Q: How does an antibody grip a patch where aromatic and aliphatic side chains lie among acidic ones, so that covering the greasy surface risks stripping water from charges? The target is a halobacterial output domain-containing protein, possibly just one domain of it.

Target sequence: MASADDDTEAVVFESAFDPTDGPVSLRVVEAVATFYEVESTDIDPLYSVIDSDALDALFDPSRTGRRLKGVVTFQYENVAVSVNGDGTIRLSDPA

Starting antibody Fv: VH: EVQLQESGPSLVKPSQTLSLTCSVTGDSVTSGFWNWIRKFPGNKLEYMGYIPNEGSTRYNPSLESRISITRDTSKNQYYLQLNSVTTEDTATYFCARIGIRSSSVYWGQGTTLTVSS VL: QAVVTQESALTTSPGETVTLTCRSSTGAVTTGNYANWVQEKPDHLFTGLIGGTSNRVPGVPARFSGSLIGDKAALTITGAQTEDEAIYFCALWYSFLWVFGGGTKLTVL

Co-folded model of the target and the binder:
Amino acid sequence: MASADDDTEAVVFESAFDPTDGPVSLRVVEAVATFYEVESTDIDPLYSVIDSDALDALFDPSRTGRRLKGVVTFQYENVAVSVNGDGTIRLSDPA
Amino acid sequence: EVQLQESGPSLVKPSQTLSLTCSVTGDSVTSGFWNWIRKFPGNKLEYMGYIPNEGSTRYNPSLESRISITRDTSKNQYYLQLNSVTTEDTATYFCARIGIRSSSVYWGQGTTLTVSS
Amino acid sequence: QAVVTQESALTTSPGETVTLTCRSSTGAVTTGNYANWVQEKPDHLFTGLIGGTSNRVPGVPARFSGSLIGDKAALTITGAQTEDEAIYFCALWYSFLWVFGGGTKLTVL
């Protein structure tokens, strides 16, 4: 039995974000709301599950002056959210 | 207000590829989740998969090796392709918009497709 | 794979309240399964009734309501009418895919 290629089959929704175009925490909420076809006000605020200010600071190019390589992953609204330094937000099945 | 209409052949031979079109009015195929569902003789429904506004298509695992869902935004249409059909694929095929948490639930009229020699 | 189970048939009378249920093989149905209800009338006429457990589709009569009752999703018709004679399907959301129940044939006599 050969090993499966796991990385390409976990993602069920993705969107792009421009880190210069406002806080990434807002883009995460918008991506989840779009996925579920509800208004952003109909889902729990992001700060209920992670430090959204810390997330915003990490991806704010004007503040970091550092590498934006890597991925931040967390559970939110019954999806696994990944925010990638390359400017993508991906939603996948929670483990 | 959103309306969906399936079109395509009514008869396909075994081993061929089934191709169906869903024409959408009242909203853009780039907005929401656009689904294919089929109803077998004997009234059993099978969810086939969707194409979202963004991101990757998602398919029922039982069909994943044979199914493709695509869209053409200029025509406001999305499509079902099912390869290597057998008589077990005989069904009425529906396109539908089905919101996950919302009341956005609209079905097409269905198109019956028979797989027969 | 999850199995969704519905009553195969129910009979009611005009003016009566009837409740159709939708059970999951994986455990209790929760709001995270986003129960979806559709009505099928002859010649494959499917009309969405309820999405997201309890959200009535615009234009659907107020006598239709969706809820969770115990460990199941439920569609309640309060004051059934003869035109409500139809097959009712539920669908539950699992792992980013829908799974349909077998449908309930409702007879209104």

A: Every structure and binding effect described here is computed, not measured. Binder residues carry HC or LC for heavy or light chain, and unprefixed residues are the target's. Numbering is sequential along each chain.

Q: Is HC P52F with HC S104K likely to strengthen binding?

A: Yes, likely, and the pair becomes the current lead. In CDR-H2, HC P52 has no steady contact, whereas phenylalanine lies against target F13 and F35. HC position 104 only grazes E37 either way. Aromatic packing is the plausible gain, though neither substitution is tested alone.

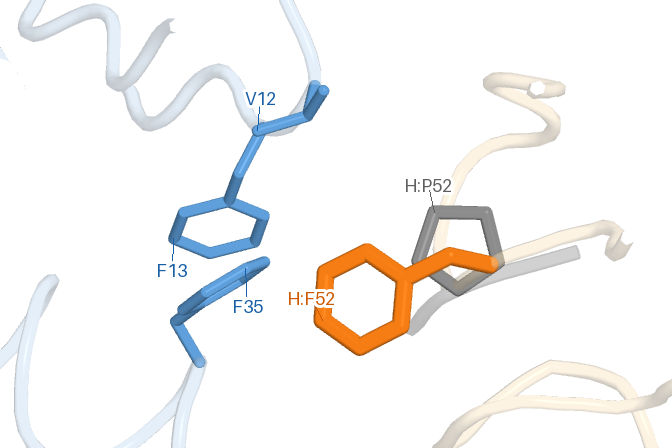
HC P52F near target V12, F13 and F35, with the old side chain gray, the new orange and target residues blue. Throughout, dashed lines are the polar contacts of just the one model drawn; the discussion ignores those that don't recur across predictions.

Q: Tighter or looser binding after HC R58K, HC S102G and LC F96G?

A: Tighter, by prediction, and all three carry forward. HC K58 replaces arginine's glancing contacts with a hydrogen bond to the E9 backbone. The glycines give up HC S102's faint contacts and LC F96's packing against V12, F35, S92 and D93.

Elsewhere, HC S103 gains a hydrogen bond to the E37 backbone, and LC T31 and LC Y34 gain bonds to N78, while HC F52 leaves F35 and HC R101 leaves V38. Removing bulk may let the loops settle differently.

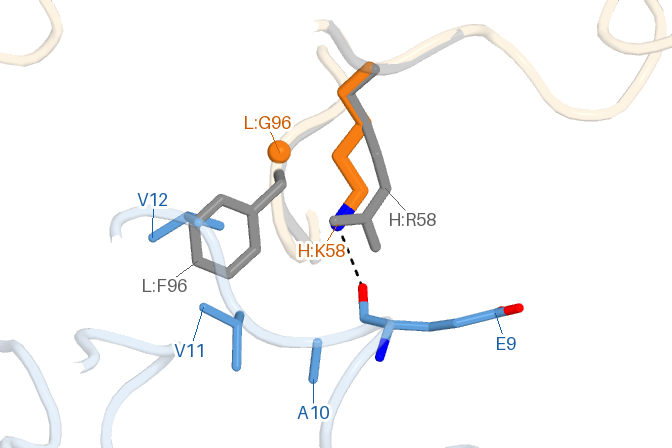
LC F96G and HC R58K near target E9 to V12, with the old binder laid onto the new pose.

Q: Does LC T31Q strengthen or weaken the complex?

A: Neither, as modelled, so the current lead stays. Threonine in CDR-L1 hydrogen-bonds to N78, which glutamine merely brushes. Those bonds seem to add little net stability.

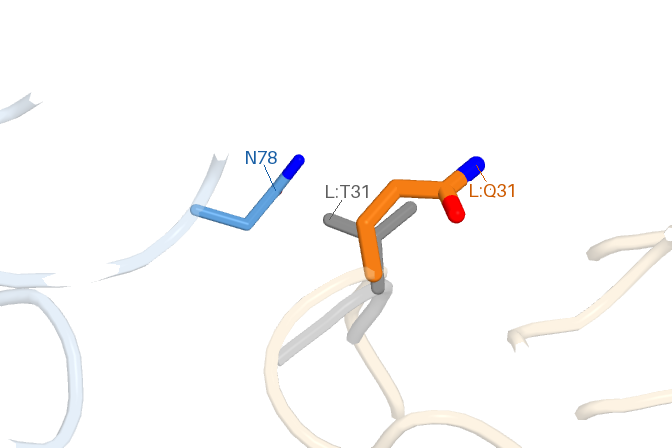
LC T31Q beside target N78.

Q: Does LC G32S tend to improve or spoil binding?

A: It is predicted to do neither, and is not kept. Serine turns glycine's slight contacts into a hydrogen bond to N78 and packing against P94. The cost of dehydrating its hydroxyl may cancel the gain.

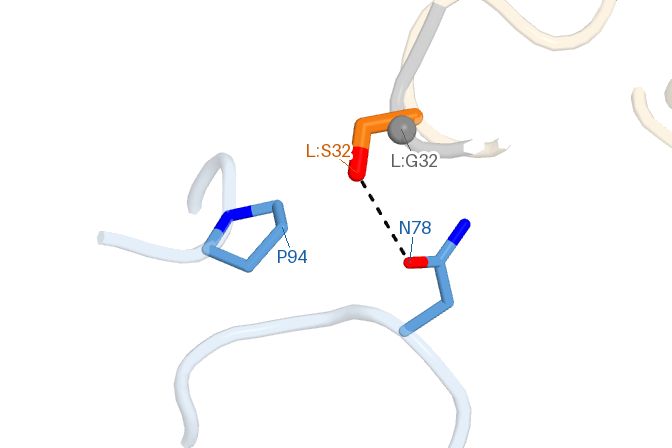
LC G32S beside target N78 and P94.

Q: State whether combining LC G32R, LC Y94Q and LC G96N is favourable or unfavourable.

A: Strongly unfavourable in the prediction. LC R32 rests against N78, LC Q94 loses tyrosine's faint touch on D93, and LC N96 packs against V12 and bonds to D93. But the pose shifts, and the bonds from HC S103 to E37 and from LC T31 and LC Y34 to N78 disappear, perhaps outweighing the local gains.

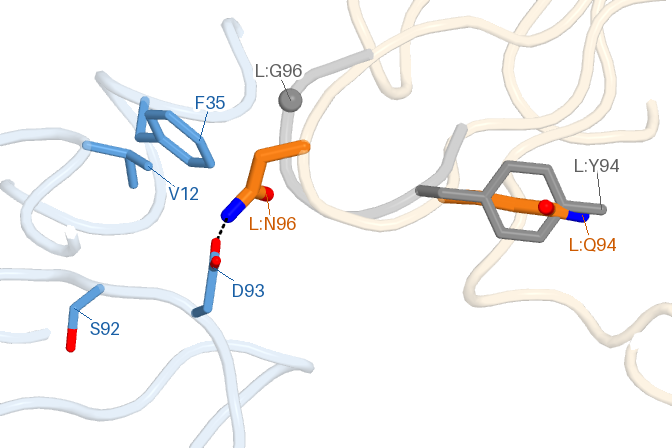
LC G96N and LC Y94Q near target V12 and D93, with the old binder laid onto the new pose.

Q: Is HC K58W with LC W93F likely to strengthen binding?

A: No, it probably weakens it greatly. In the current lead, HC K58 bonds to the E9 backbone and LC W93 in CDR-L3 covers V12 and F35. This candidate cannot be placed reliably, so its contacts offer no explanation.

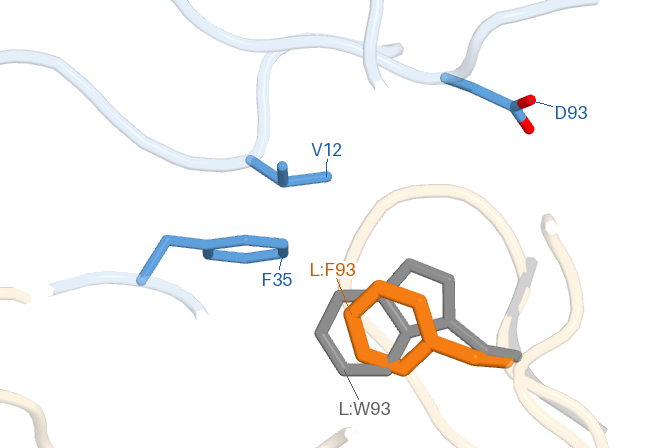
LC W93F near target V12, F35 and D93.

Q: Tighter or looser after HC R101W?

A: Much looser, by prediction, with no dependable pose. This CDR-H3 arginine lies against Y36 and holds E77 through a salt bridge and a hydrogen bond to its backbone. Tryptophan offers packing surface but no positive charge, which probably explains the loss.

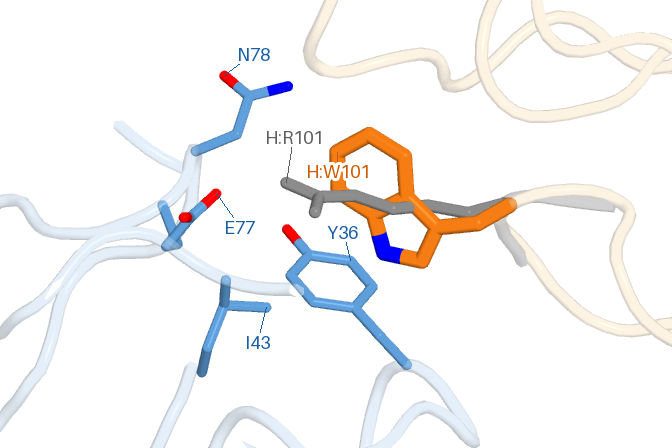
HC R101W near target Y36 and E77, with the variant laid onto the earlier pose.

Q: Does HC F33M strengthen or weaken the complex?

A: It is predicted to weaken it severely. The CDR-H1 phenylalanine packs against target F35. Flexible methionine may be a poor stand-in for a flat ring, though this candidate's placement is uncertain.

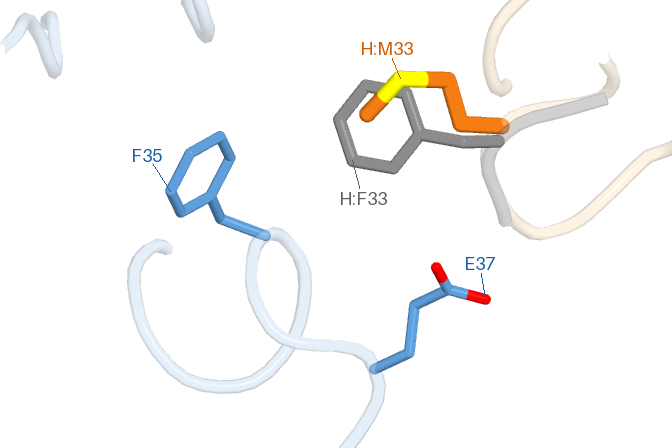
HC F33M near target F35 and E37, with the variant laid onto the earlier pose.

Q: Do HC F33Y and LC Y34L together tend to improve or spoil binding?

A: They are expected to spoil it badly. HC Y33 contacts E37 instead of F35. LC L34 still meets Y36 but loses tyrosine's hydrogen bonds and its N78 contact. HC S103 also releases E37, and LC W93 leaves V12. The blame cannot be divided between the substitutions.

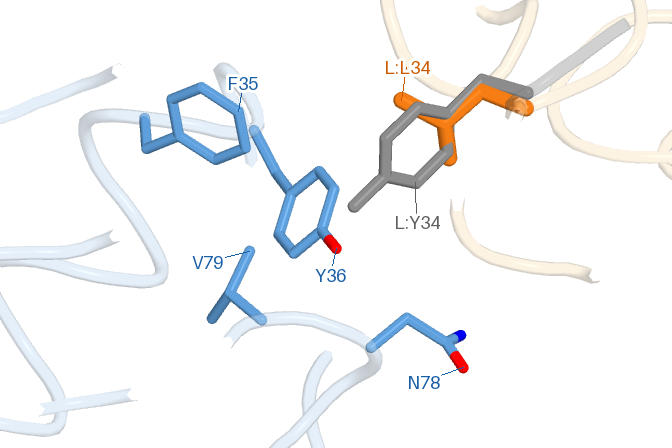
LC Y34L near target F35, Y36 and N78.

Q: State whether LC S95Y is favourable or unfavourable.

A: Very unfavourable, as computed. Serine hydrogen-bonds to D93 through both backbone and side chain, whereas tyrosine lies against D93 and P94. HC F52 regains F35 and HC K58 gains a salt bridge to D93, but HC S103's bond to E37 and CDR-L1 bonds to N78 go. A small hydroxyl side chain seems to fit this carboxylate better.

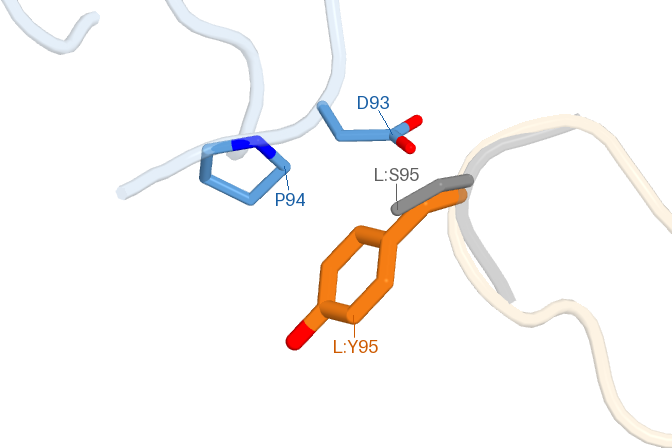
LC S95Y near target D93 and P94, with the old binder laid onto the new pose.

Q: Are HC F33W, HC R97K and LC G96M likely to strengthen binding?

A: No, they probably weaken it greatly. HC W33 keeps F35, bonds to its backbone and reaches V12. HC K97 preserves the E37 salt bridge, and LC M96 fills the space against V12, F35, S92 and D93. Yet the E37 and N78 hydrogen bonds that arrived alongside LC G96 vanish, so added bulk may unseat neighbouring loops.

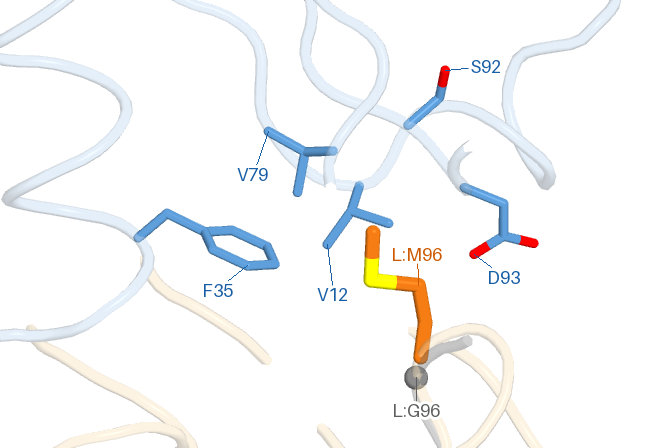
LC G96M near target V12, F35, S92 and D93, with the old binder laid onto the new pose.

Q: Tighter or looser after LC G32A and LC Y94A?

A: Looser, by prediction. LC A32 sits more closely against P94, while LC A94 loses a faint D93 contact. Although HC F33 and LC Y34 gain contacts, LC S95 loses its bonds to D93. LC Y94 might support its neighbour's position, but this pair cannot establish that.

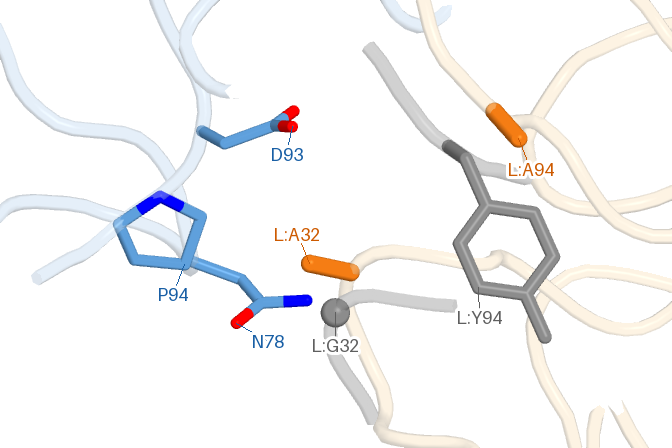
LC G32A and LC Y94A near target N78, D93 and P94.

Q: Does HC F33S with LC Y34G strengthen or weaken the complex?

A: It weakens the modelled complex severely, leaving no trustworthy pose. The rings that meet F35 and Y36 are both removed, presumably sacrificing much of the packing there.

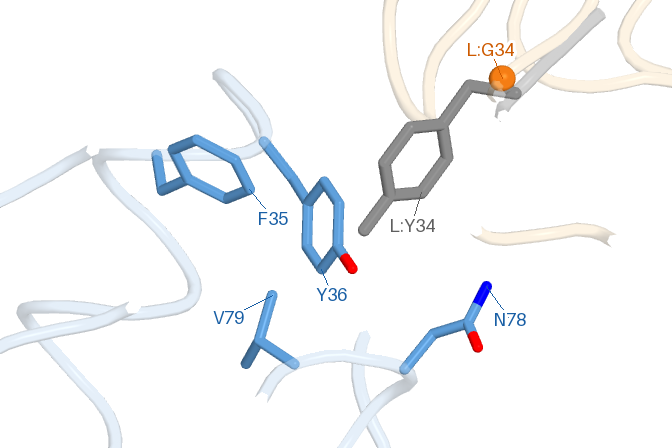
LC Y34G near target F35, Y36 and N78, with the variant laid onto the earlier pose.

Q: Does LC Y34H tend to improve or spoil binding?

A: It is predicted to improve it, and joins the current lead. Histidine keeps the Y36 packing but drops tyrosine's hydrogen bond to Y36 and its contacts with N78. A smaller polar ring may fit more comfortably, though the contacts alone do not explain the gain.

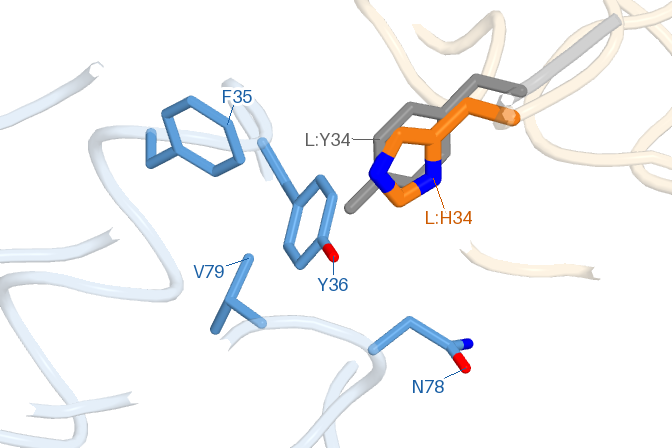
LC Y34H near target F35, Y36 and N78.

Q: State whether LC T31G is favourable or unfavourable.

A: Favourable, as computed, and it carries forward. Glycine gives up threonine's hydrogen bond and only skims N78. Glutamine also loses that bond in an earlier lead, without benefit, so any advantage may lie in glycine's small size or backbone freedom.

Q: And HC Y50V with HC S103R?A: That pair, made on the LC Y34H lead before LC T31G enters, probably weakens binding greatly. HC V50 loses tyrosine's slight V12 contact. HC R103 trades serine's bond to the E37 backbone for glancing contacts with E37, V38 and D42, and hydrogen bonds to E9, N78 and D93 disappear elsewhere. Nearby acids do not guarantee a salt bridge.

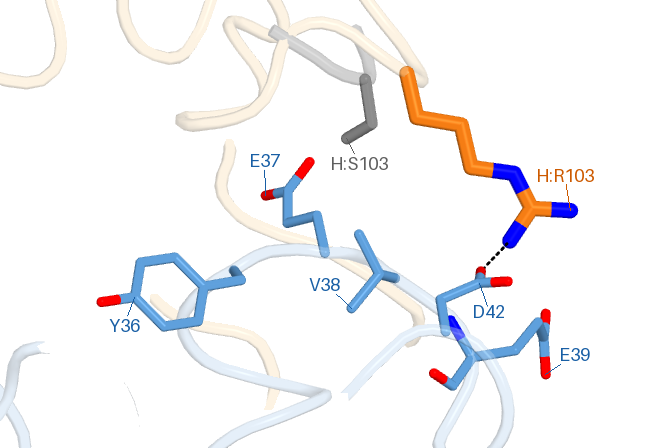
HC S103R near target E37, V38 and D42.

Q: So LC T31G is compared with that same LC Y34H lead?

A: Yes, and its tighter predicted binding makes it the current lead.

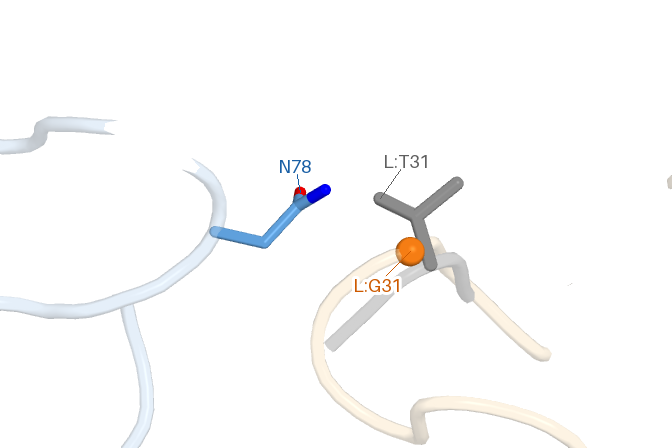
LC T31G beside target N78.

Q: Tighter or looser after HC S31R, HC Y50V and LC S95Y?

A: Much looser, by prediction. The HC substitutions lose faint contacts with E37 and V12, and HC F33 replaces HC F52 against F13. LC Y95 keeps the backbone bond to D93 but swaps the side-chain bond for packing, consistent with its poor showing alone.

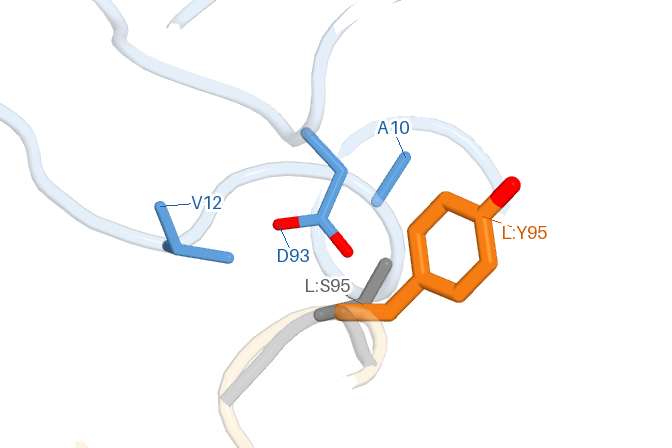
LC S95Y near target A10, V12 and D93.

Q: Which design is best overall?

A: The one carrying HC P52F, HC R58K, HC S102G, HC S104K, LC T31G, LC Y34H and LC F96G. Its predicted binding is far better than the start's, and its interface is confidently modelled.

Final sequence: VH: EVQLQESGPSLVKPSQTLSLTCSVTGDSVTSGFWNWIRKFPGNKLEYMGYIFNEGSTKYNPSLESRISITRDTSKNQYYLQLNSVTTEDTATYFCARIGIRGSKVYWGQGTTLTVSS VL: QAVVTQESALTTSPGETVTLTCRSSTGAVTGGNHANWVQEKPDHLFTGLIGGTSNRVPGVPARFSGSLIGDKAALTITGAQTEDEAIYFCALWYSGLWVFGGGTKLTVL

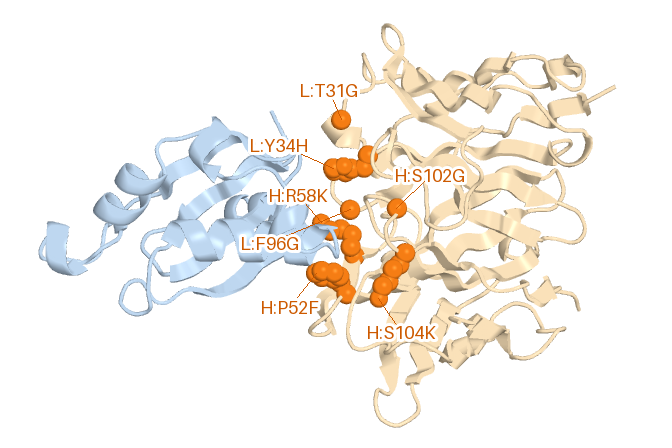
The final complex, with the target pale blue, the binder pale orange and side chains that differ from the start as orange spheres.

Q: What does this target want from a binder?

A: The predictions favour rings over its hydrophobic patch: HC F33 on F35, HC F52 on F13, LC W93 on V12 and F35, and LC H34 on Y36, with aliphatic HC I100 alongside. Around them, they favour HC R97 and HC R101 pairing with E37 and E77, small serines at HC 103 and LC 95 bonding to the E37 backbone and D93, and HC K58 reaching the E9 backbone.

Glycine suits LC 31 and, less certainly, LC 96. The predictions argue against removing the HC 33 ring or the HC 101 charge, replacing those serines with bulky residues, or assuming that extra contacts mean tighter binding.